The target is molybdopterin synthase catalytic subunit 2, from Actinomycetes.

Target sequence: MTLVLRAAVTDQPISLADHEELVSHESAGAIVGFVGTIRNHDGGRQVTRLEYSAHPTAAQVLAEVVAEVAEQSSGVRAVAASHRIGVLQIGEAALVAAVAADHRRAAFATCAQLVDTIKERLPVWKHQFFDDGSDEWVGSA

Starting nanobody, numbered sequentially along the chain: QVQLVESGGGLVQAGGSLRLSCAASGSTSSIFYRGWYRQAPGKQRELVAAIYRGVLIYYADSVKGRFTLSRDNAKNTVYLQMNSLKPEDTAVYYCNVIARKEYWGQGTQVTVSS

Co-folded model of the target and the binder:
């Protein structure tokens, strides 16, 4: 049984190192982590900052996604994920995921599935600000 | 270029019903979020109900089971059916829509008398 050690939507800074430590297991042969950071551009325009908003059910949806991926996993010991909301600066982490598994192939496969499923299903959206003073909303993560 | 018109507000006795409408016009194809908010005098505006990407519906705890959000895509209109109204539901109700930009309606008054 794969342990779900964190599935959090938070307005506080998130850390890949913290999630990797959280999923560490003496019997795990591999830990794979992912960090989604705020890039300095989108669609050829320079992004200066970004604000994430969430549907009020986002925490419940994240918990469901992580639990479903964990249930479908094989050879995985533990998973953890967090998505940040609120104002983020360039380079800050928006999404963090960590997976501890018996072997590297299971860790990579499950981490990729976890990140892809979160990005597909988590009801968060963003407000991007550009260096020309313009701004726009995007209805996905 | 999205304009929002709320309607359907008014005065109603406790236990009664109202149906609010929010009609959107203009460049509506990129809308991914539609919500109803309310603000009573002296209080912060609060989310009442919302629909995300046309499928994920949320209701505030204070209105669950009494309010129902629905839509008519042909008319670009979202409805809030408010049943079993209480004096605590008295507020100005605002329609909110997010596409590339965020838009707010002018608000419609709902008053529930005891």
């Amino acid at each position: 049984m794969t342990l779900v050690l964190r599935a959090a939507v938070t307005d506080q800074p998130i850390s890949l190192a913290d999630h990797e430590e959280l999923v560490s297991h003496e019997s795990a042969g591999a830990i794979v982590g992912f960090v989604g950071t705020i890039r300095n551009h989108d669609g050829g325009r320079q992004v200066t900052r970004l604000e994430y908003s969430a549907h009020p059910t986002a925490a419940q949806v994240l918990a469901e996604v992580v639990a479903e991926v964990a249930e479908q996993s094989s050879g995985v010991r533990a998973v953890a994920a967090s998505h940040r909301i609120g104002v983020l600066q360039i380079g800050e982490a928006a999404l963090v995921a960590a997976v501890a598994a018996d072997h590297r192939r299971a860790a990579f496969a499950t981490c990729a599935q976890l990140v892809d499923t979160i990005k597909e299903r988590l009801p968060v959206w963003k407000h991007q600000f550009f260096d020309d003073g313009s701004d726009e909303w995007v209805g996905s993560a | 270029q999205v304009q929002l018109v709320e309607s359907g507000g008014g005065l109603v006795q406790a236990g009664g019903s109202l149906r609010l409408s929010c009609a959107a016009s203009g460049s509506t194809s990129s809308i991914f979020y539609r919500g109803w908010y309310r603000q009573a005098p002296g209080k912060q505006r609060e989310l009442v109900a919302a629909i995300y990407r046309g499928v994920l519906i949320y209701y505030a705890d204070s209105v669950k089971g009494r309010f129902t959000l629905s839509r008519d895509n042909a008319k670009n209109t979202v409805y809030l059916q408010m049943n079993s109204l209480k004096p605590e539901d008295t507020a100005v109700y605002y329609c909110n829509v997010i596409a590339r930009k965020e838009y707010w309606g002018q608000g419609t008054q709902v008053t529930v008398s005891s």

Every structure and binding outcome here is a computed prediction, with no measurement behind it.

## Variant 1

How does predicted binding shift, if at all, with Y52→M and K101→W?

Result: It shifts sharply downward, and no reliable pose emerges. In the starting design, Y52 in CDR2 lies against target P123 and W125 and hydrogen-bonds to the backbone of target V124 and G139. K101 in CDR3 makes a salt bridge with target D135. Losing either the ring or the charge could be costly.

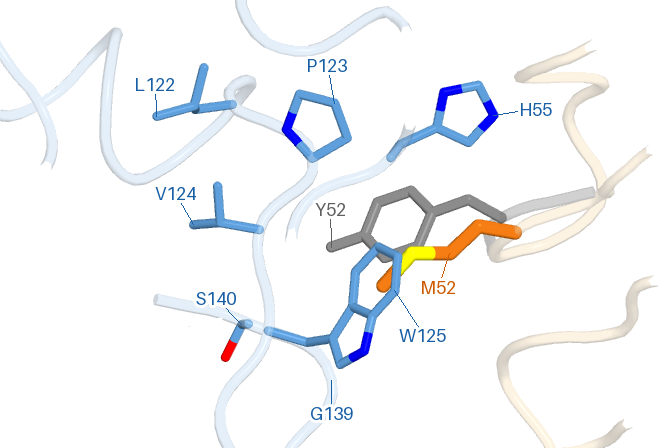
Y52→M on the earlier pose near target P123, V124, W125 and G139, with the old side chain gray, the new one orange and target residues blue. Dashes in these pictures mark polar contacts in a single prediction; the text goes by what most predictions agree on, which may be fewer bonds.

## Variant 2

Could Y52→F, R53→G and Y58→S give the binder a tighter hold?

Result: No, a looser hold is predicted, with no dependable pose. These CDR2 changes remove the Y52 hydroxyl, the R53 side chain that hydrogen-bonds to the backbone of target G139, and the Y58 ring that covers target H55 and P56. Their separate effects are unknown.

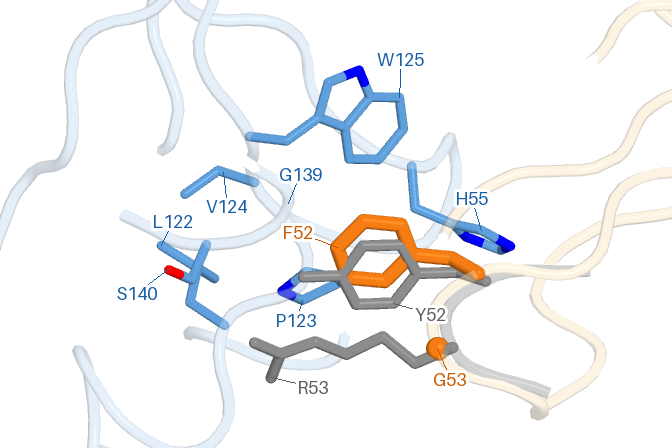
Y52→F and R53→G on the earlier pose, near target P123, W125 and G139.

## Variant 3

Does the variant with F32→Y and R53→F gain or lose affinity?

Result: It loses a great deal of predicted affinity. F32 in CDR1 nestles among target W125, W137, V138 and G139. A hydroxyl may fit poorly there, and F53 cannot make arginine's side-chain hydrogen bond, but the pose is too uncertain to test either idea.

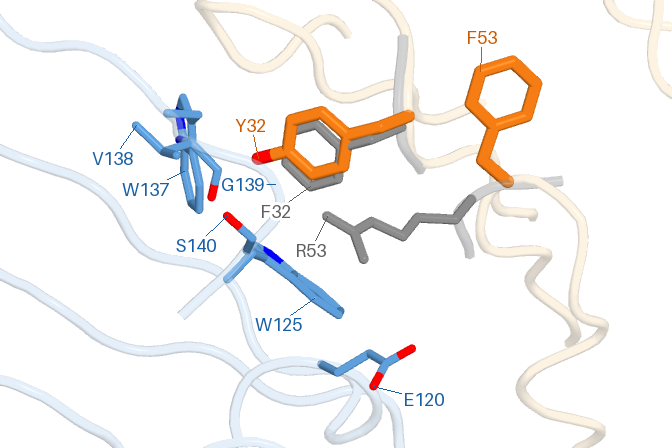
F32→Y and R53→F on the earlier pose, near target W125, W137, V138 and G139.

## Variant 4

Are Y52→F and L56→P likely to hurt the interaction?

Result: No, they are predicted to help, and this variant becomes the current lead. F52 gives up tyrosine's hydrogen bonds but keeps target P123 and W125 and adds target H55. The binder's new P56 only grazes H55, while its neighbor V55 takes over leucine's contacts with target H55 and P123. Proline may settle the loop into a better fit, though neither change is tested alone.

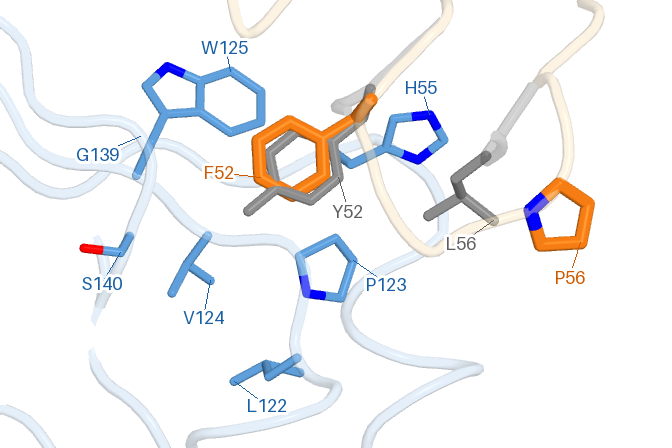
Y52→F and L56→P beside target H55, P123 and W125.

## Variant 5

Do A99→K, R100→H and K101→P make the binder less effective?

Result: Yes, it is predicted to be less effective than the current lead. In CDR3, R100 and K101 had salt bridges to target E136 and D135, and R100 had a backbone hydrogen bond to target W137. All are lost. H100 rests against target W125 and W137, while K99 and P101 find no stable partner. The pose shifts, pulling F32 off target W125, W137 and V138, which suggests that CDR3 helps hold it in place.

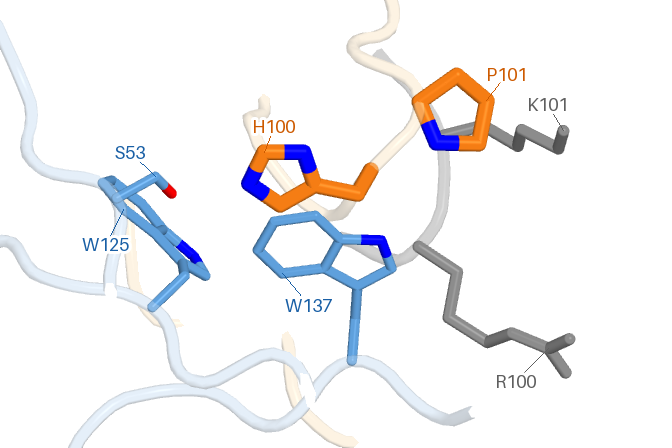
R100→H and K101→P near target S53, W125 and W137, with the old binder laid onto the new pose.

## Variant 6

Which way, if any, do Y33→F and Y58→S move binding?

Result: Predicted binding drops steeply, with no trustworthy pose. Y33 in CDR1 contacts target W125, and phenylalanine keeps its ring. Serine removes the ring over target H55 and P56, making it the likelier cause, although the Y33 hydroxyl could also matter.

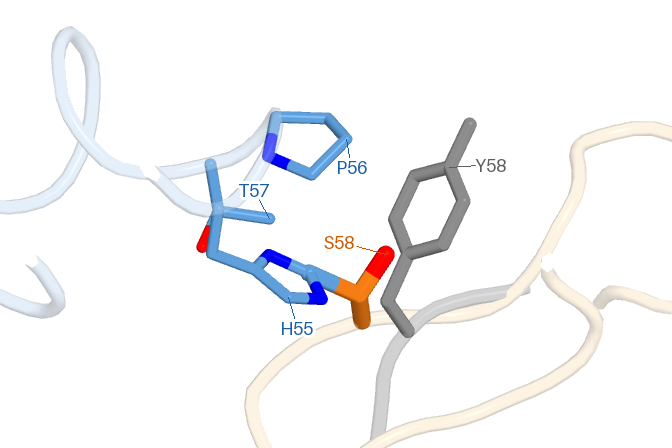
Y58→S beside target H55, P56 and T57.

## Variant 7

Could V55→S, I98→V and A99→F tighten the hold?

Result: No, the predicted hold is much looser, and the binder has no convincing placement. Serine replaces the nonpolar V55 against target H55 and P123. Valine shortens I98, which leans on target W137, and phenylalanine adds bulk where A99 just brushes that same ring. Lost packing and crowding are both plausible.

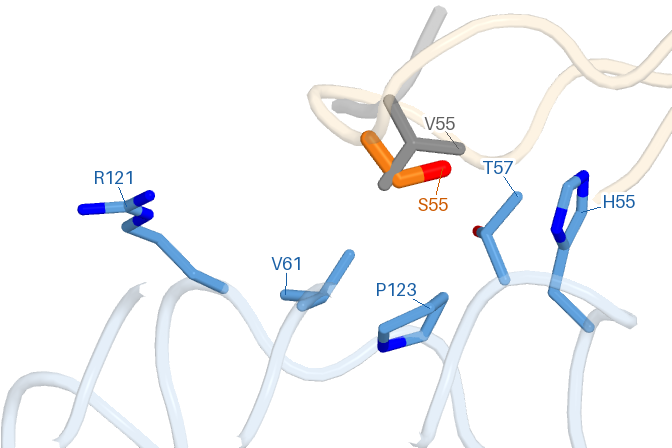
V55→S near target H55, R121 and P123.

## Variant 8

Is affinity gained or lost with F32→G, A50→P and Y58→K?

Result: Much of the predicted affinity is lost, and the pose is unresolved. Glycine removes the ring by target W125 and W137, and lysine replaces the ring on target H55 and P56. A50 hardly reaches target H55, but proline there could distort the binder's strand. Any of these might be enough.

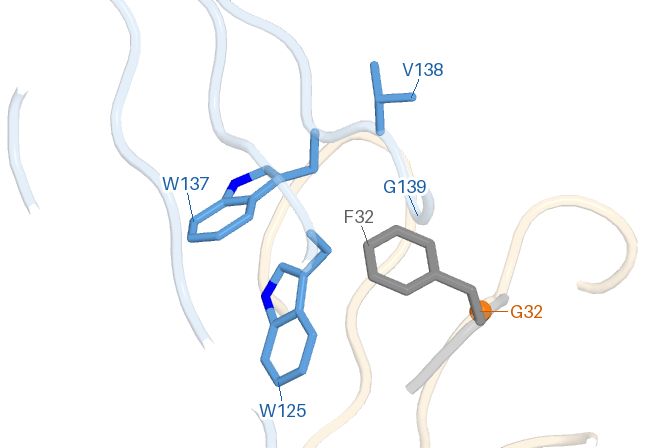
F32→G on the earlier pose, among target W125, W137, V138 and G139.

## Variant 9

Is R100→K likely to hurt the interaction?

Result: No, the predicted interaction stays about the same, and the current lead stands. Lysine keeps the backbone hydrogen bond to target W137. It loses the salt bridge to target E136, but also arginine's close approach to the like-charged target R45, so the two effects may cancel.

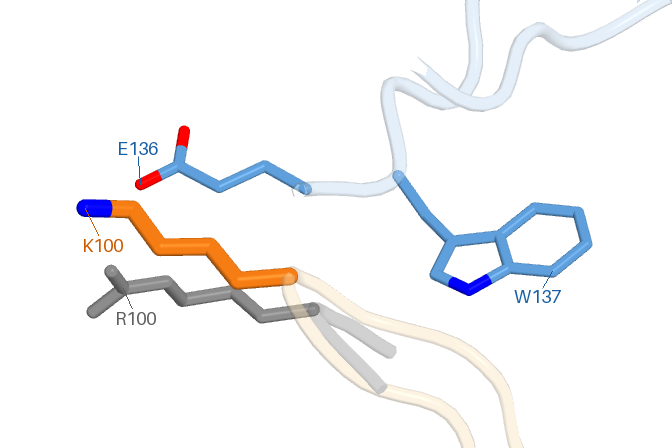
R100→K beside target E136 and W137.

## Variant 10

Does F32→W make the binder less effective?

Result: No, it is predicted to be about equally effective, and the change is not kept. The larger ring meets the same target residues, W125, W137, V138 and G139, while the binder's R53 regains its hydrogen bond to the G139 backbone. This site appears to accept either ring.

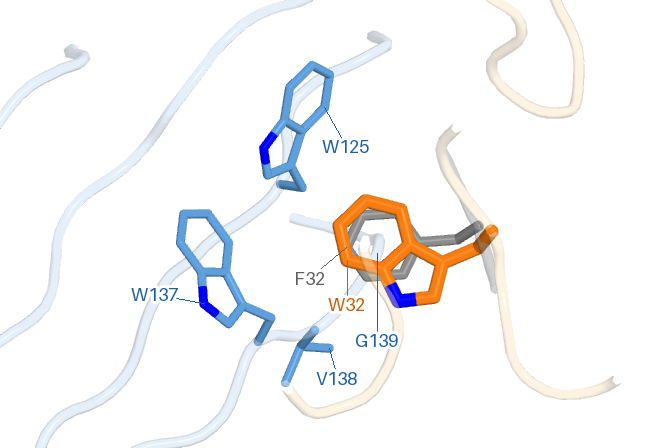
F32→W among target W125, W137, V138 and G139.

## Variant 11

How does binding shift when F32→W, R100→K and E102→K come together?

Result: It shifts upward in the prediction, and all three enter the current lead. W32 keeps the same partners, K100 rests against target E136 and retains its backbone bond, and K102 contacts target W137 as glutamate did. F52 trades target H55 for G139.

The first two changes were each neutral alone, which points toward E102→K or the combination. Swapping a negative charge for a positive one may suit a stretch bearing target D135 and E136, although K102 shows no salt bridge.

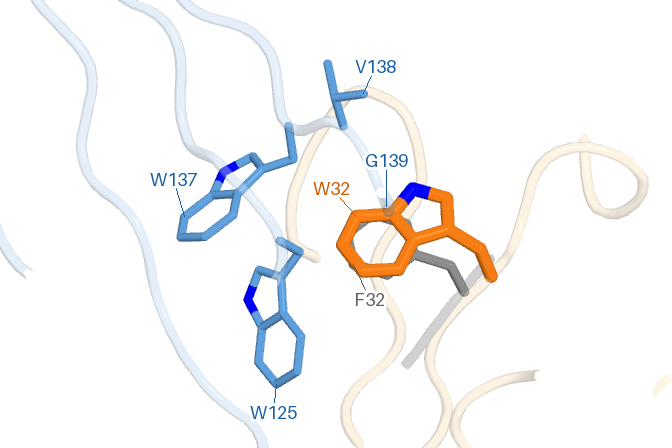
F32→W with target W125, W137, V138 and G139.

## Variant 12

Could V55→D, Y58→D and K100→S produce a tighter hold?

Result: No, a far looser hold is expected. The binder's D55 leaves target H55 and P123. D58 still meets target H55 but not P56, which also loses its contact with the binder's framework residue L47. S100 keeps the backbone bond but leaves target E136. Two short, charged side chains probably cover the target's rings poorly, though the serine may contribute to the loss.

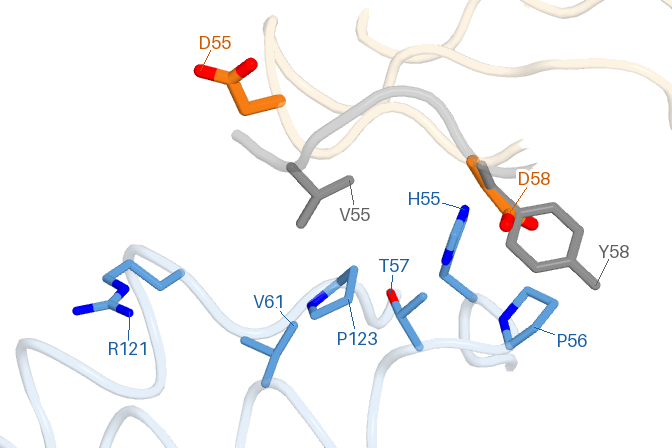
Y58→D and V55→D near target H55, P56, T57 and P123.

## Variant 13

Does Y58→G gain or lose affinity against the current lead?

Result: It loses predicted affinity. Glycine leaves target H55 and P56 and only skims target T57. The binder's Y33 and L47 pick up H55, but its V55 loses target P123. This single change shows that the side chain at 58 matters, probably because its ring supplies packing that neighbors cannot replace.

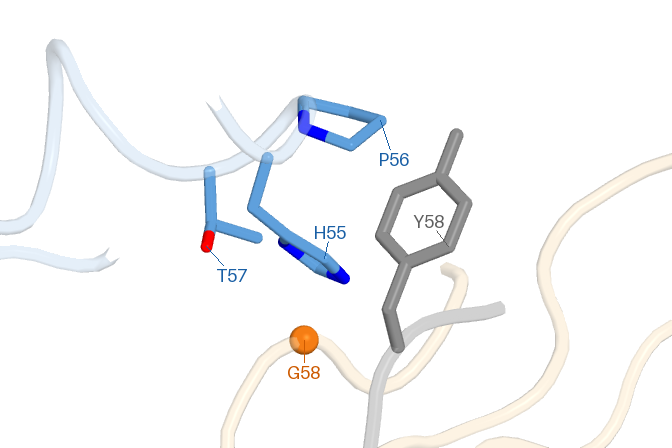
Y58→G beside target H55, P56 and T57.

## Variant 14

Are W32→F and F52→Y, both returns to starting residues, likely to hurt?

Result: Yes, they are predicted to hurt. F32 keeps the same partners as tryptophan. Y52 lies against target H55, P123 and W125 and adds hydrogen bonds to target V124 and S140, so the contacts do not explain the decline. A hydroxyl may cost more to strip of water than its bonds repay, but the change at 32 could also be responsible.

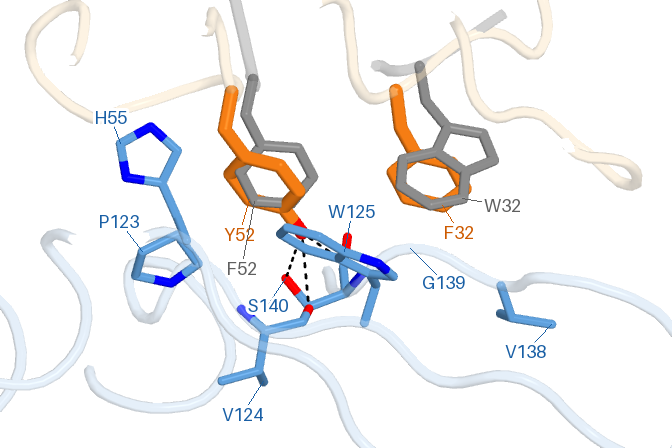
F52→Y and W32→F near target H55, P123, V124, W125 and S140.

## Variant 15

Does Y58→W leave the binder less effective?

Result: No, it is predicted to be more effective, and W58 joins the current lead. Tryptophan lies on target H55 and P56, as tyrosine did, and F52 moves its contact from target G139 back to H55. The broader ring probably covers the histidine and proline more fully, which fits the loss seen with glycine.

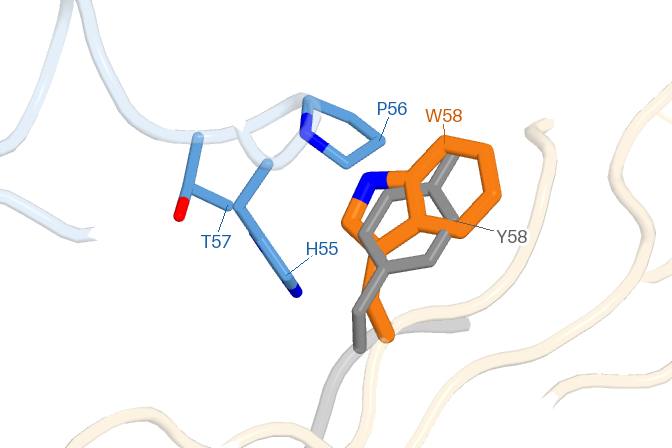
Y58→W beside target H55, P56 and T57.

## Variant 16

What shift in binding, if any, follows R34→M and W58→G?

Result: A large downward shift is predicted. G58 scarcely reaches target H55 and leaves target P56. The binder's L47 and I57 pick up H55, but its F52 and V55 lose that contact, and V55 also leaves target P123. Losing the ring probably explains much of this. Position 34 in CDR1 has no lasting target contact with either residue, though an indirect effect remains possible.

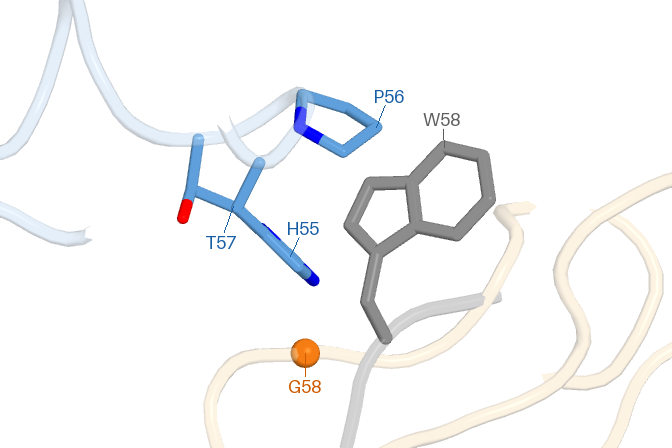
W58→G beside target H55, P56 and T57.

## Variant 17

Could V55→A, W58→Y and K101→H strengthen the hold?

Result: No, the predicted hold is much weaker. A55 no longer reaches target H55 or P123, and Y58 contacts target H55 and T57 instead of H55 and P56. H101 loses lysine's salt bridge and hydrogen bond to target D135, and a new bridge from K100 to target E136 evidently does not compensate. Tyrosine already trailed tryptophan at 58, but the other changes may add to the loss.

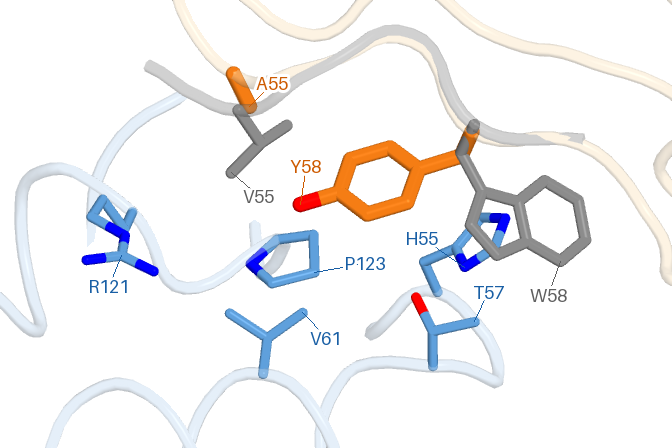
W58→Y and V55→A near target H55, T57 and P123, with the old binder laid onto the new pose.

## What this target wants

The best design is variant 15, carrying F32→W, Y52→F, L56→P, Y58→W, R100→K and E102→K. It is predicted to bind far better than the start, with moderate confidence in its interface.

Its sequence: QVQLVESGGGLVQAGGSLRLSCAASGSTSSIWYRGWYRQAPGKQRELVAAIFRGVPIWYADSVKGRFTLSRDNAKNTVYLQMNSLKPEDTAVYYCNVIAKKKYWGQGTQVTVSS

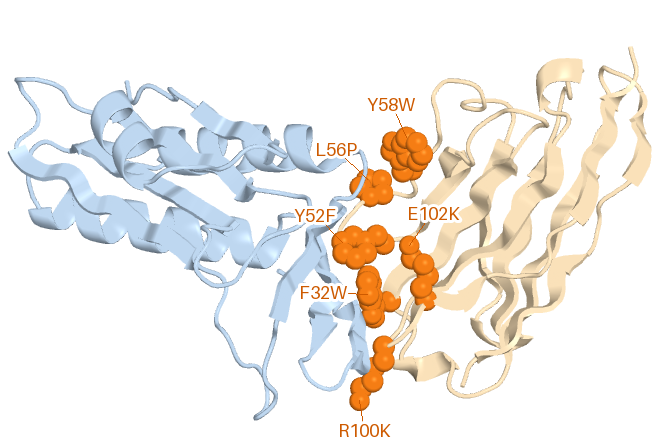
The whole final complex, with the target pale blue, the binder pale orange and side chains that differ from the start as orange spheres.

The predictions favor aromatic and nonpolar cover for two target patches. Over target H55, P56 and P123, the clearest preference is a large ring at binder position 58, with tryptophan ahead of tyrosine and tyrosine ahead of glycine. F52 and V55 complete that cover, with proline at 56 and support from L47. Around target W125 and W137, phenylalanine or tryptophan serves at 32, alongside Y33 and I98.

In CDR3, the predictions favor positive side chains near target D135 and E136: lysine at 101 for the salt bridge, lysine or arginine at 100 with its backbone bond to target W137, and probably lysine at 102.

They argue against removing the ring at 58 and, from combined changes only, against removing the rings at 32 or 52, making 55 small or polar, or giving up K101. Extra hydrogen bonds alone do not guarantee better predicted binding.